Student: A phenylalanine on the target's opening helix sits among several binder side chains, so I'm starting there. The target is an XRE family transcriptional regulator from Actinomadura, possibly just one domain of it.

Target sequence: MPCIFLLKFRRVARMASRITHGPAIKAIRKALGIRQDALAQQVGISKSYLSRIENAVEVPELNATTKRLADRLGVPLDAITYPVPDAALLQESA

Starting binder, an 86-residue minibinder: SVEAVDELPDEEQIRILEKSLEKMERFIRFLIRRLRRLRRALARADEDDREFIAALRAQIRNIRELLRETRRLRRETREWIRERRQ

This is the structural model for those sequences.
């Protein structure tokens, strides 16, 4: 059944989607001397949620908050995420 | 739908799978580049930042697993096509 190969590849490729790298965020924030609560306020999330991200308790996919974190920390997005090729690599023939 | 592929003629199934193999090749190269970046980041990490080191090691393990799975799938897809071309 050839469709199984297409479905399996779709699943594998989605598991490599961009994700937020919380420990990198924590390391960069501490190196810059930014307080955790100040960063959370500046990007529009709770301190509790930022703490969970930084400690890898929450591992969100790429979103607007991730972009605001990169911007506030003054780093490229790929410093605090793992990039994935866009939909062109995941595009499937029907 | 993807399930409808099984109902297509063998020639069309092969063409679709060959396009998927091309995507698998690009994905494998992407995973290898990512693995290199993660390994370099690990080598440069502050030894005292143990949580960061652990997170890097977990991501390396994840990428290695995805690489193994994609290579296996590539092999199985190539074998299926080869059997159909007889």
């Amino acid at each position: 059944m050839p469709c199984i190969f297409l479905l399996k590849f779709r699943r594998v490729a989605r598991m490599a989607s961009r994700i937020t790298h919380g420990p990198a965020i924590k390391a960069i924030r501490k190196a810059l001397g930014i307080r955790q609560d100040a960063l959370a306020q500046q990007v529009g999330i709770s301190k509790s949620y930022l703490s969970r991200i930084e400690n890898a308790v929450e591992v969100p996919e790429l979103n607007a908050t991730t972009k605001r974190l990169a911007d506030r920390l003054g780093v490229p997005l790929d410093a605090i995420t793992y990039p994935v090729p866009d939909a062109a690599l995941l595009q499937e023939s029907a | 739908s993807v399930e409808a592929v099984d109902e297509l003629p063998d020639e069309e199934q092969i063409r679709i799978l060959e396009k998927s193999l091309e995507k698998m090749e690009r994905f494998i190269r992407f995973l290898i580049r990512r693995l290199r970046r993660l390994r370099r980041a690990l080598a440069r990490a502050d030894e005292d930042d143990r949580e960061f080191i652990a997170a890097l090691r977990a991501q390396i393990r994840n990428i290695r697993e995805l690489l193994r799975e994609t290579r296996r799938l590539r092999r199985e897809t190539r074998e299926w096509i080869r059997e159909r071309r007889q």

Tutor: That is the target's F9, which meets the binder's K23, M24, F27 and L73. The structures we discuss are computed, as are the outcomes judged from their interfaces, so nothing here is measured. Each round modifies the incumbent, the best design so far.

Student: Do L17V, L38F and L73E together make this a better binder?

Tutor: No, a worse one by prediction, and the variant has no reliable placement on the target. Binder L17 originally rests against target P2, F5 and L6, and L73 against F5, K8 and F9, while L38 has no consistent partner. Shortening one leucine and replacing another with a charge plausibly spoils this greasy patch, but no single mutation can be blamed. The starting design stays.

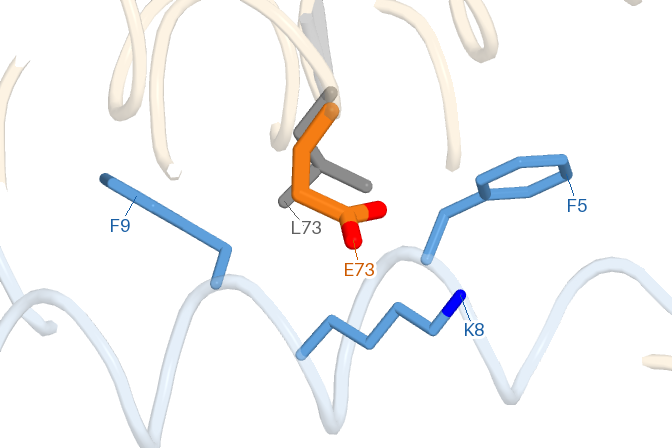
L73E near target F5, K8 and F9, with the variant overlaid on the earlier pose, the old side chain gray, the new one orange and target residues blue. Dashes in these pictures mark polar contacts in a single prediction; the text follows the consensus of the predictions, so the two can differ.

Student: Does L66Y favour or disfavour binding?

Tutor: It is predicted to favour binding, and becomes the incumbent. On the binder's third helix, leucine touches target M15 and A16, and the larger tyrosine also reaches V12. The pose shifts too, bringing binder E69 against target V12, F52 against Y49, and E51 into a hydrogen bond with the S46 backbone. The gain may come from both the ring and the repositioning.

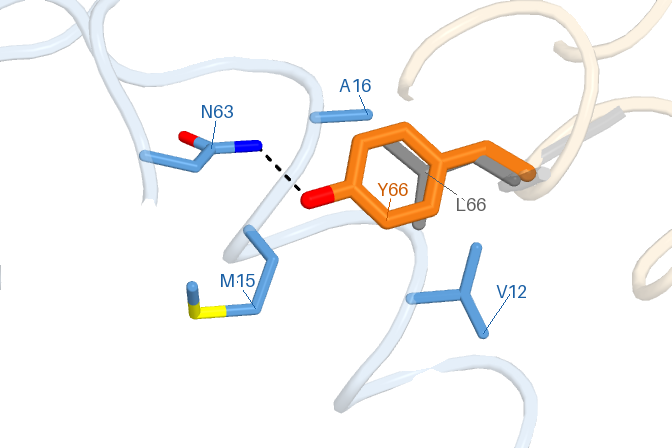
L66Y with target V12, M15, A16 and N63, the old binder overlaid on the new pose.

Student: Is combining K23D, F52Y and A55D a favourable change?

Tutor: Yes, favourable in the model, and all three carry forward. Binder D23 keeps lysine's contact with target F9 and adds L90. Binder Y52 stays against target Y49 but exchanges target R52 for E58. Where alanine only touches Y49, D55 also hydrogen-bonds to it and to target T65, a good use of a carboxylate between hydroxyls. Binder E51 loses hold of target S46. The credit belongs to the set.

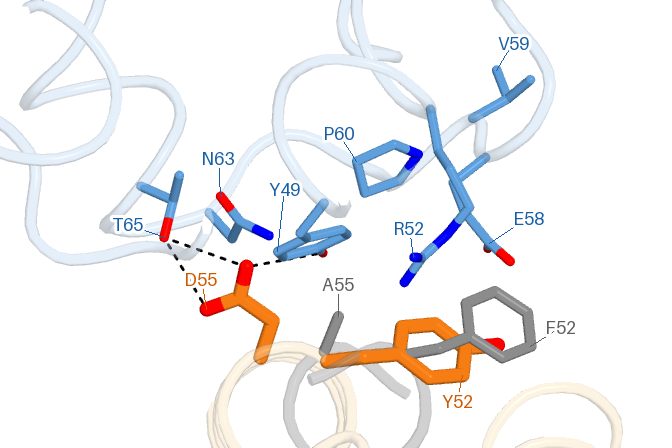
F52Y and A55D among target residues including Y49, R52, E58 and T65.

Student: Compared with the incumbent, does D23T improve binding?

Tutor: No, predicted binding declines sharply, so D23 stays. Threonine, on the binder's second helix, touches target F9 and L90 just as aspartate does, so the contacts don't explain the drop.

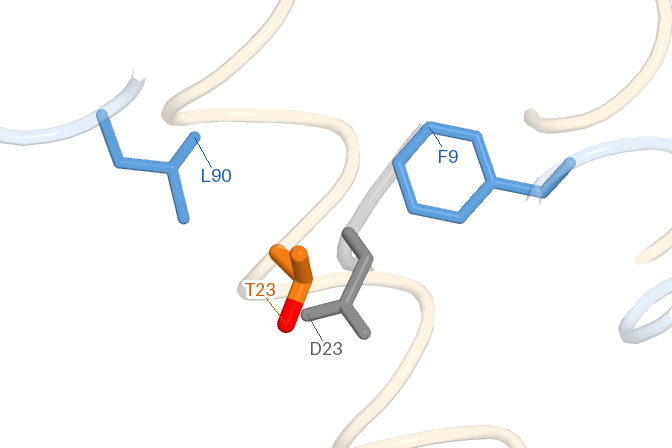
D23T beside target F9 and L90.

Student: Do L17Q, L31I and Q59Y give a better binder?

Tutor: No, a far worse one in the prediction, and none is kept. Binder Q17 hydrogen-bonds to the target's P2 backbone and still touches L6, but gives up leucine's packing against P2 and F5. Position 31 only grazes target A16 either way. Binder Y59 lies against target E61 and L62, forfeiting glutamine's hydrogen bond to the E61 backbone. Among other losses is binder D49's salt bridge to target R52. A polar group in the greasy patch is one suspect among several.

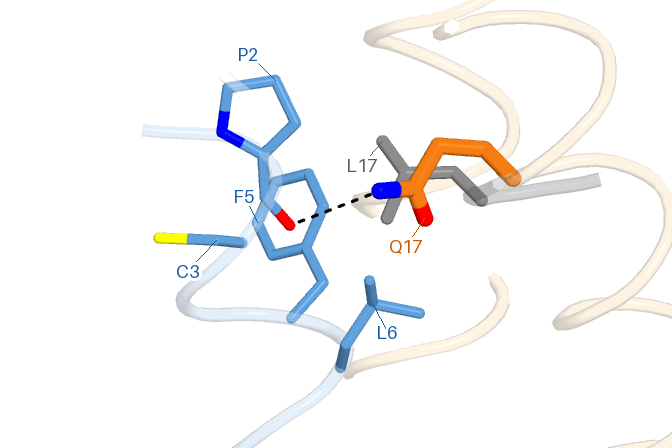
L17Q with target P2, C3, F5 and L6.

Student: Does R34Q work for or against binding?

Tutor: Strongly against, by the computation, so the arginine remains. From the second helix, R34 hydrogen-bonds to the target's A16 backbone and forms a salt bridge with E61. The shorter, neutral glutamine holds no lasting contact, and binder D55 also loses its hydrogen bond to target Y49. Arginine's reach and charge seem to tie two parts of the target to the binder.

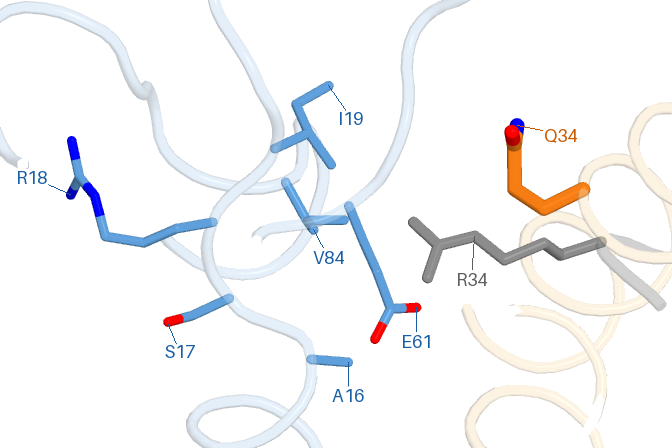
R34Q with target residues including A16 and E61.

Student: Is D6M favourable?

Tutor: No, it is predicted to be very unfavourable, and is dropped. D6, on the binder's first helix, nestles against target M1, P2 and C3 and hydrogen-bonds to the C3 backbone. Aspartate suits the start of a helix, where backbone NH groups lack partners. Methionine cannot cap it that way and merely brushes C3. Binder V2 also slips off target L6, and L17 off F5, while binder R72 approaches the like-charged target K8.

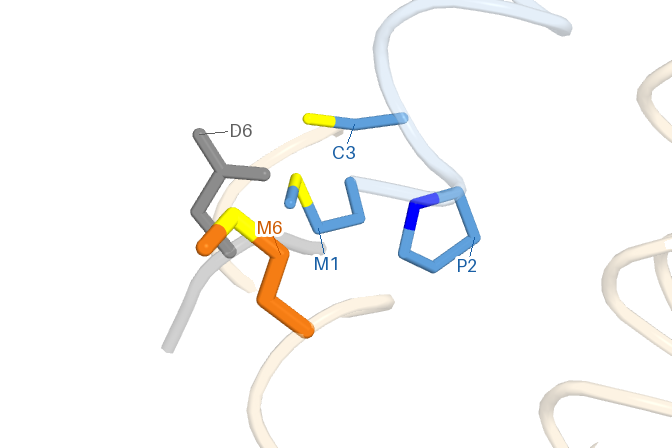
D6M beside target M1, P2 and C3.

Student: Does the version with E3V, R34E and D49S improve on the incumbent?

Tutor: No, expected binding falls steeply, with no trustworthy pose, and the incumbent stands. Binder E3 only skims target C3 and L7, but R34 and the loop residue D49 form salt bridges with target E61 and R52. Serine removes one charge, and glutamate would face E61 with a like charge. That fits R34Q, though the blame here cannot be divided.

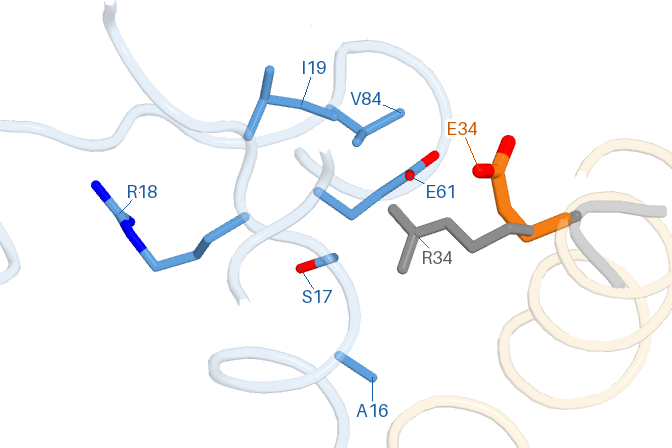
R34E near target residues including A16 and E61, with the variant overlaid on the earlier pose.

Student: Does Q13M make a better binder?

Tutor: No, a much worse one as modelled, so Q13 stays. This second-helix glutamine lies against target P2, whereas the methionine variant cannot be placed with confidence. That modest contact doesn't account for so large an effect.

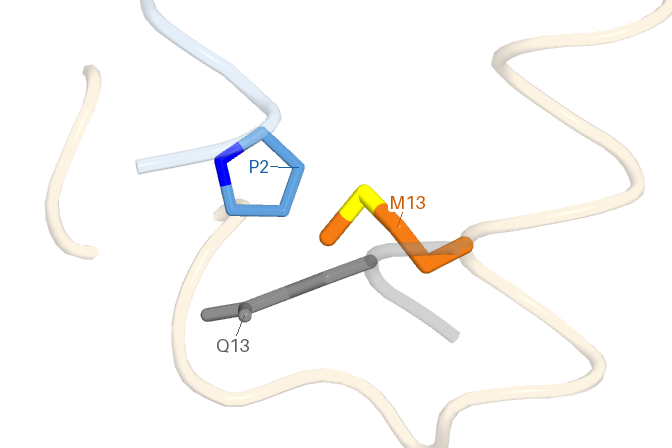
Q13M beside target P2.

Student: Does Y52W favour binding or disfavour it?

Tutor: It disfavours predicted binding, and tyrosine is retained. Both rings sit against target Y49 and E58. With tryptophan, binder E51 regains its hydrogen bond to the target's S46 backbone, but D55 loses its bond to target T65. The bulkier ring may nudge its neighbours out of position.

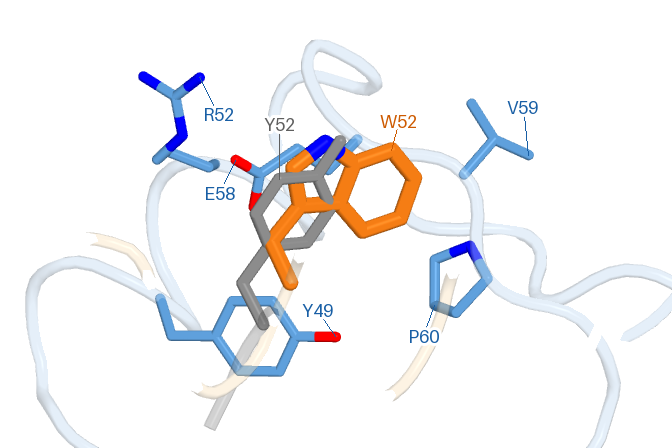
Y52W among target residues including Y49, R52 and E58.

Student: Are M24R, D55K and E69M a favourable combination?

Tutor: No, strongly unfavourable in the prediction, with no dependable pose, and all are discarded. In the incumbent, M24 lies against target F9, D55 hydrogen-bonds to Y49 and T65, and E69 touches V12. Arginine would bring charge to a hydrophobic contact, and lysine cannot accept hydrogen bonds as aspartate does. Either could matter, as could E69M.

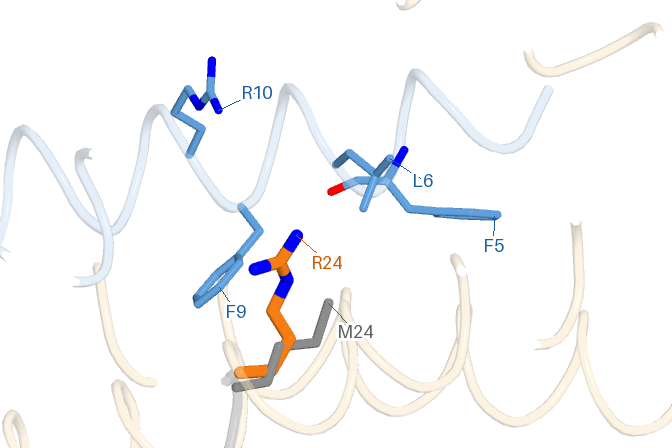
M24R near target F5, L6, F9 and R10, with the variant overlaid on the earlier pose.

Student: Set against the incumbent, does I63N improve binding?

Tutor: Yes, modelled binding improves, making this the new incumbent. Isoleucine on the third helix has no stable partner, while asparagine just reaches target E61. Binder E51 also picks up target G44. An amide probably suits the neighbouring carboxylate better than a hydrocarbon does, though the contact is light.

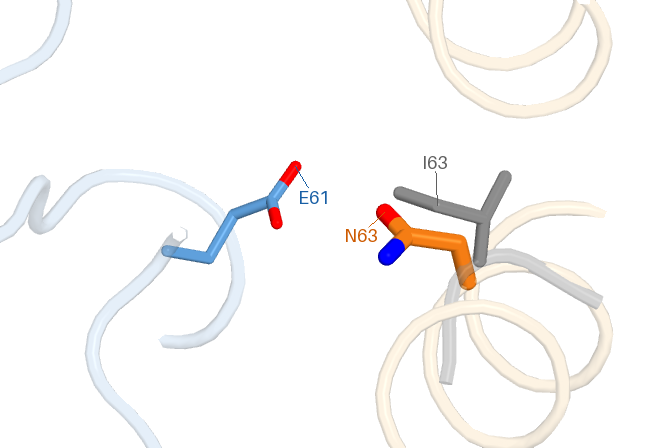
I63N beside target E61.

Student: Is the binder better with E51V?

Tutor: Yes, it is predicted to be, and the mutation is kept. Glutamate, early in the third helix, touches target G44 and I45, and valine touches only I45. A compact hydrophobic group may be a better neighbour for isoleucine. Farther away, binder R26 gains a hydrogen bond to the target's L90 backbone, so the benefit need not be local.

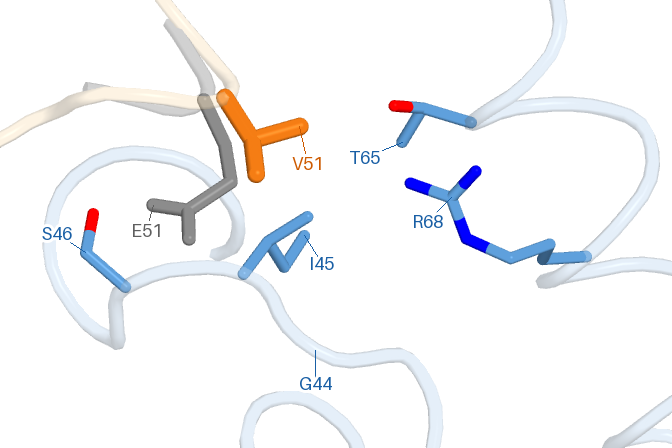
E51V with target residues including G44, I45 and S46.

Student: Does V2A help or hinder binding?

Tutor: Neither, as the prediction is about level, and the incumbent keeps V2. At the start of the binder's first helix, valine touches target C3, L6 and L7, and alanine only L7. Those extra contacts apparently contribute little.

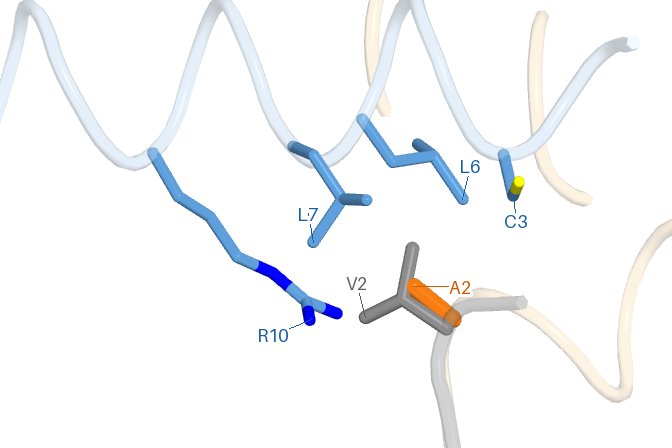
V2A with target C3, L6, L7 and R10.

Student: Are R26K, V51A and T77V favourable together?

Tutor: No, the computed result is unfavourable, so none carries forward. Binder K26 still touches target L90 but lacks arginine's hydrogen bond to its backbone. A51 offers target I45 less surface than valine, while V77 settles against target F5, which threonine scarcely reaches. The losses may outweigh that gain, but their shares are unknown.

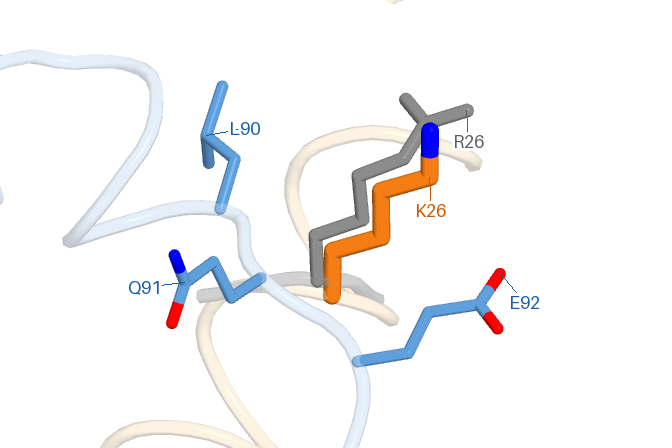
R26K beside target L90, Q91 and E92.

Student: Relative to the incumbent, does D23M improve binding?

Tutor: No, predicted binding declines, and aspartate stays. Methionine keeps target F9 but loses L90, and binder R26 loses its hydrogen bond to the L90 backbone. Since threonine also does worse despite touching both, aspartate's charge or shape may matter beyond packing, perhaps by steadying nearby R26.

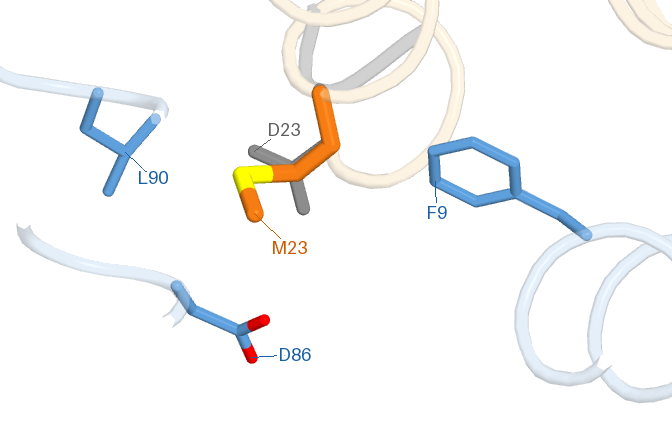
D23M with target F9, D86 and L90.

Student: Which design comes out best overall?

Tutor: The one carrying K23D, E51V, F52Y, A55D, I63N and L66Y. It is predicted to bind far better than the start, with a confidently modelled interface.

Final sequence: SVEAVDELPDEEQIRILEKSLEDMERFIRFLIRRLRRLRRALARADEDDRVYIADLRAQIRNNREYLRETRRLRRETREWIRERRQ

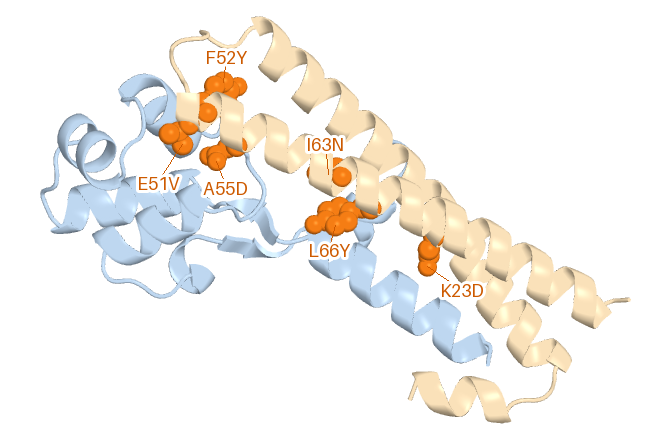
The whole final complex, with the target pale blue, the binder pale orange and side chains that differ from the start as orange spheres.

Student: So what does this target want from a binder?

Tutor: The predictions favour hydrophobic cover along its opening helix. Binder L17, M24, F27, L73 and W80 lie over the face bearing target P2, F5, L6 and F9, and Y66 extends that cover across V12, M15 and A16. Most of these are not tested singly, but variants putting polar or charged groups at 17, 24 or 73 all fare worse.

Around that core, they favour well-placed polar side chains: D6 capping the target helix, Q13 beside P2, and R34 linking the A16 backbone to E61, with which N63 also hydrogen-bonds in the final model. Binder D23 and R26 meet target L90. At the other patch, binder Y52 and D55 engage target Y49, E58 and T65, binder D49 pairs with target R52, and a small hydrophobic V51 suits target I45.

They argue against removing R34's charge, enlarging Y52 to tryptophan, or assuming that greasier is better, since methionine does worse at binder positions 6, 13 and 23.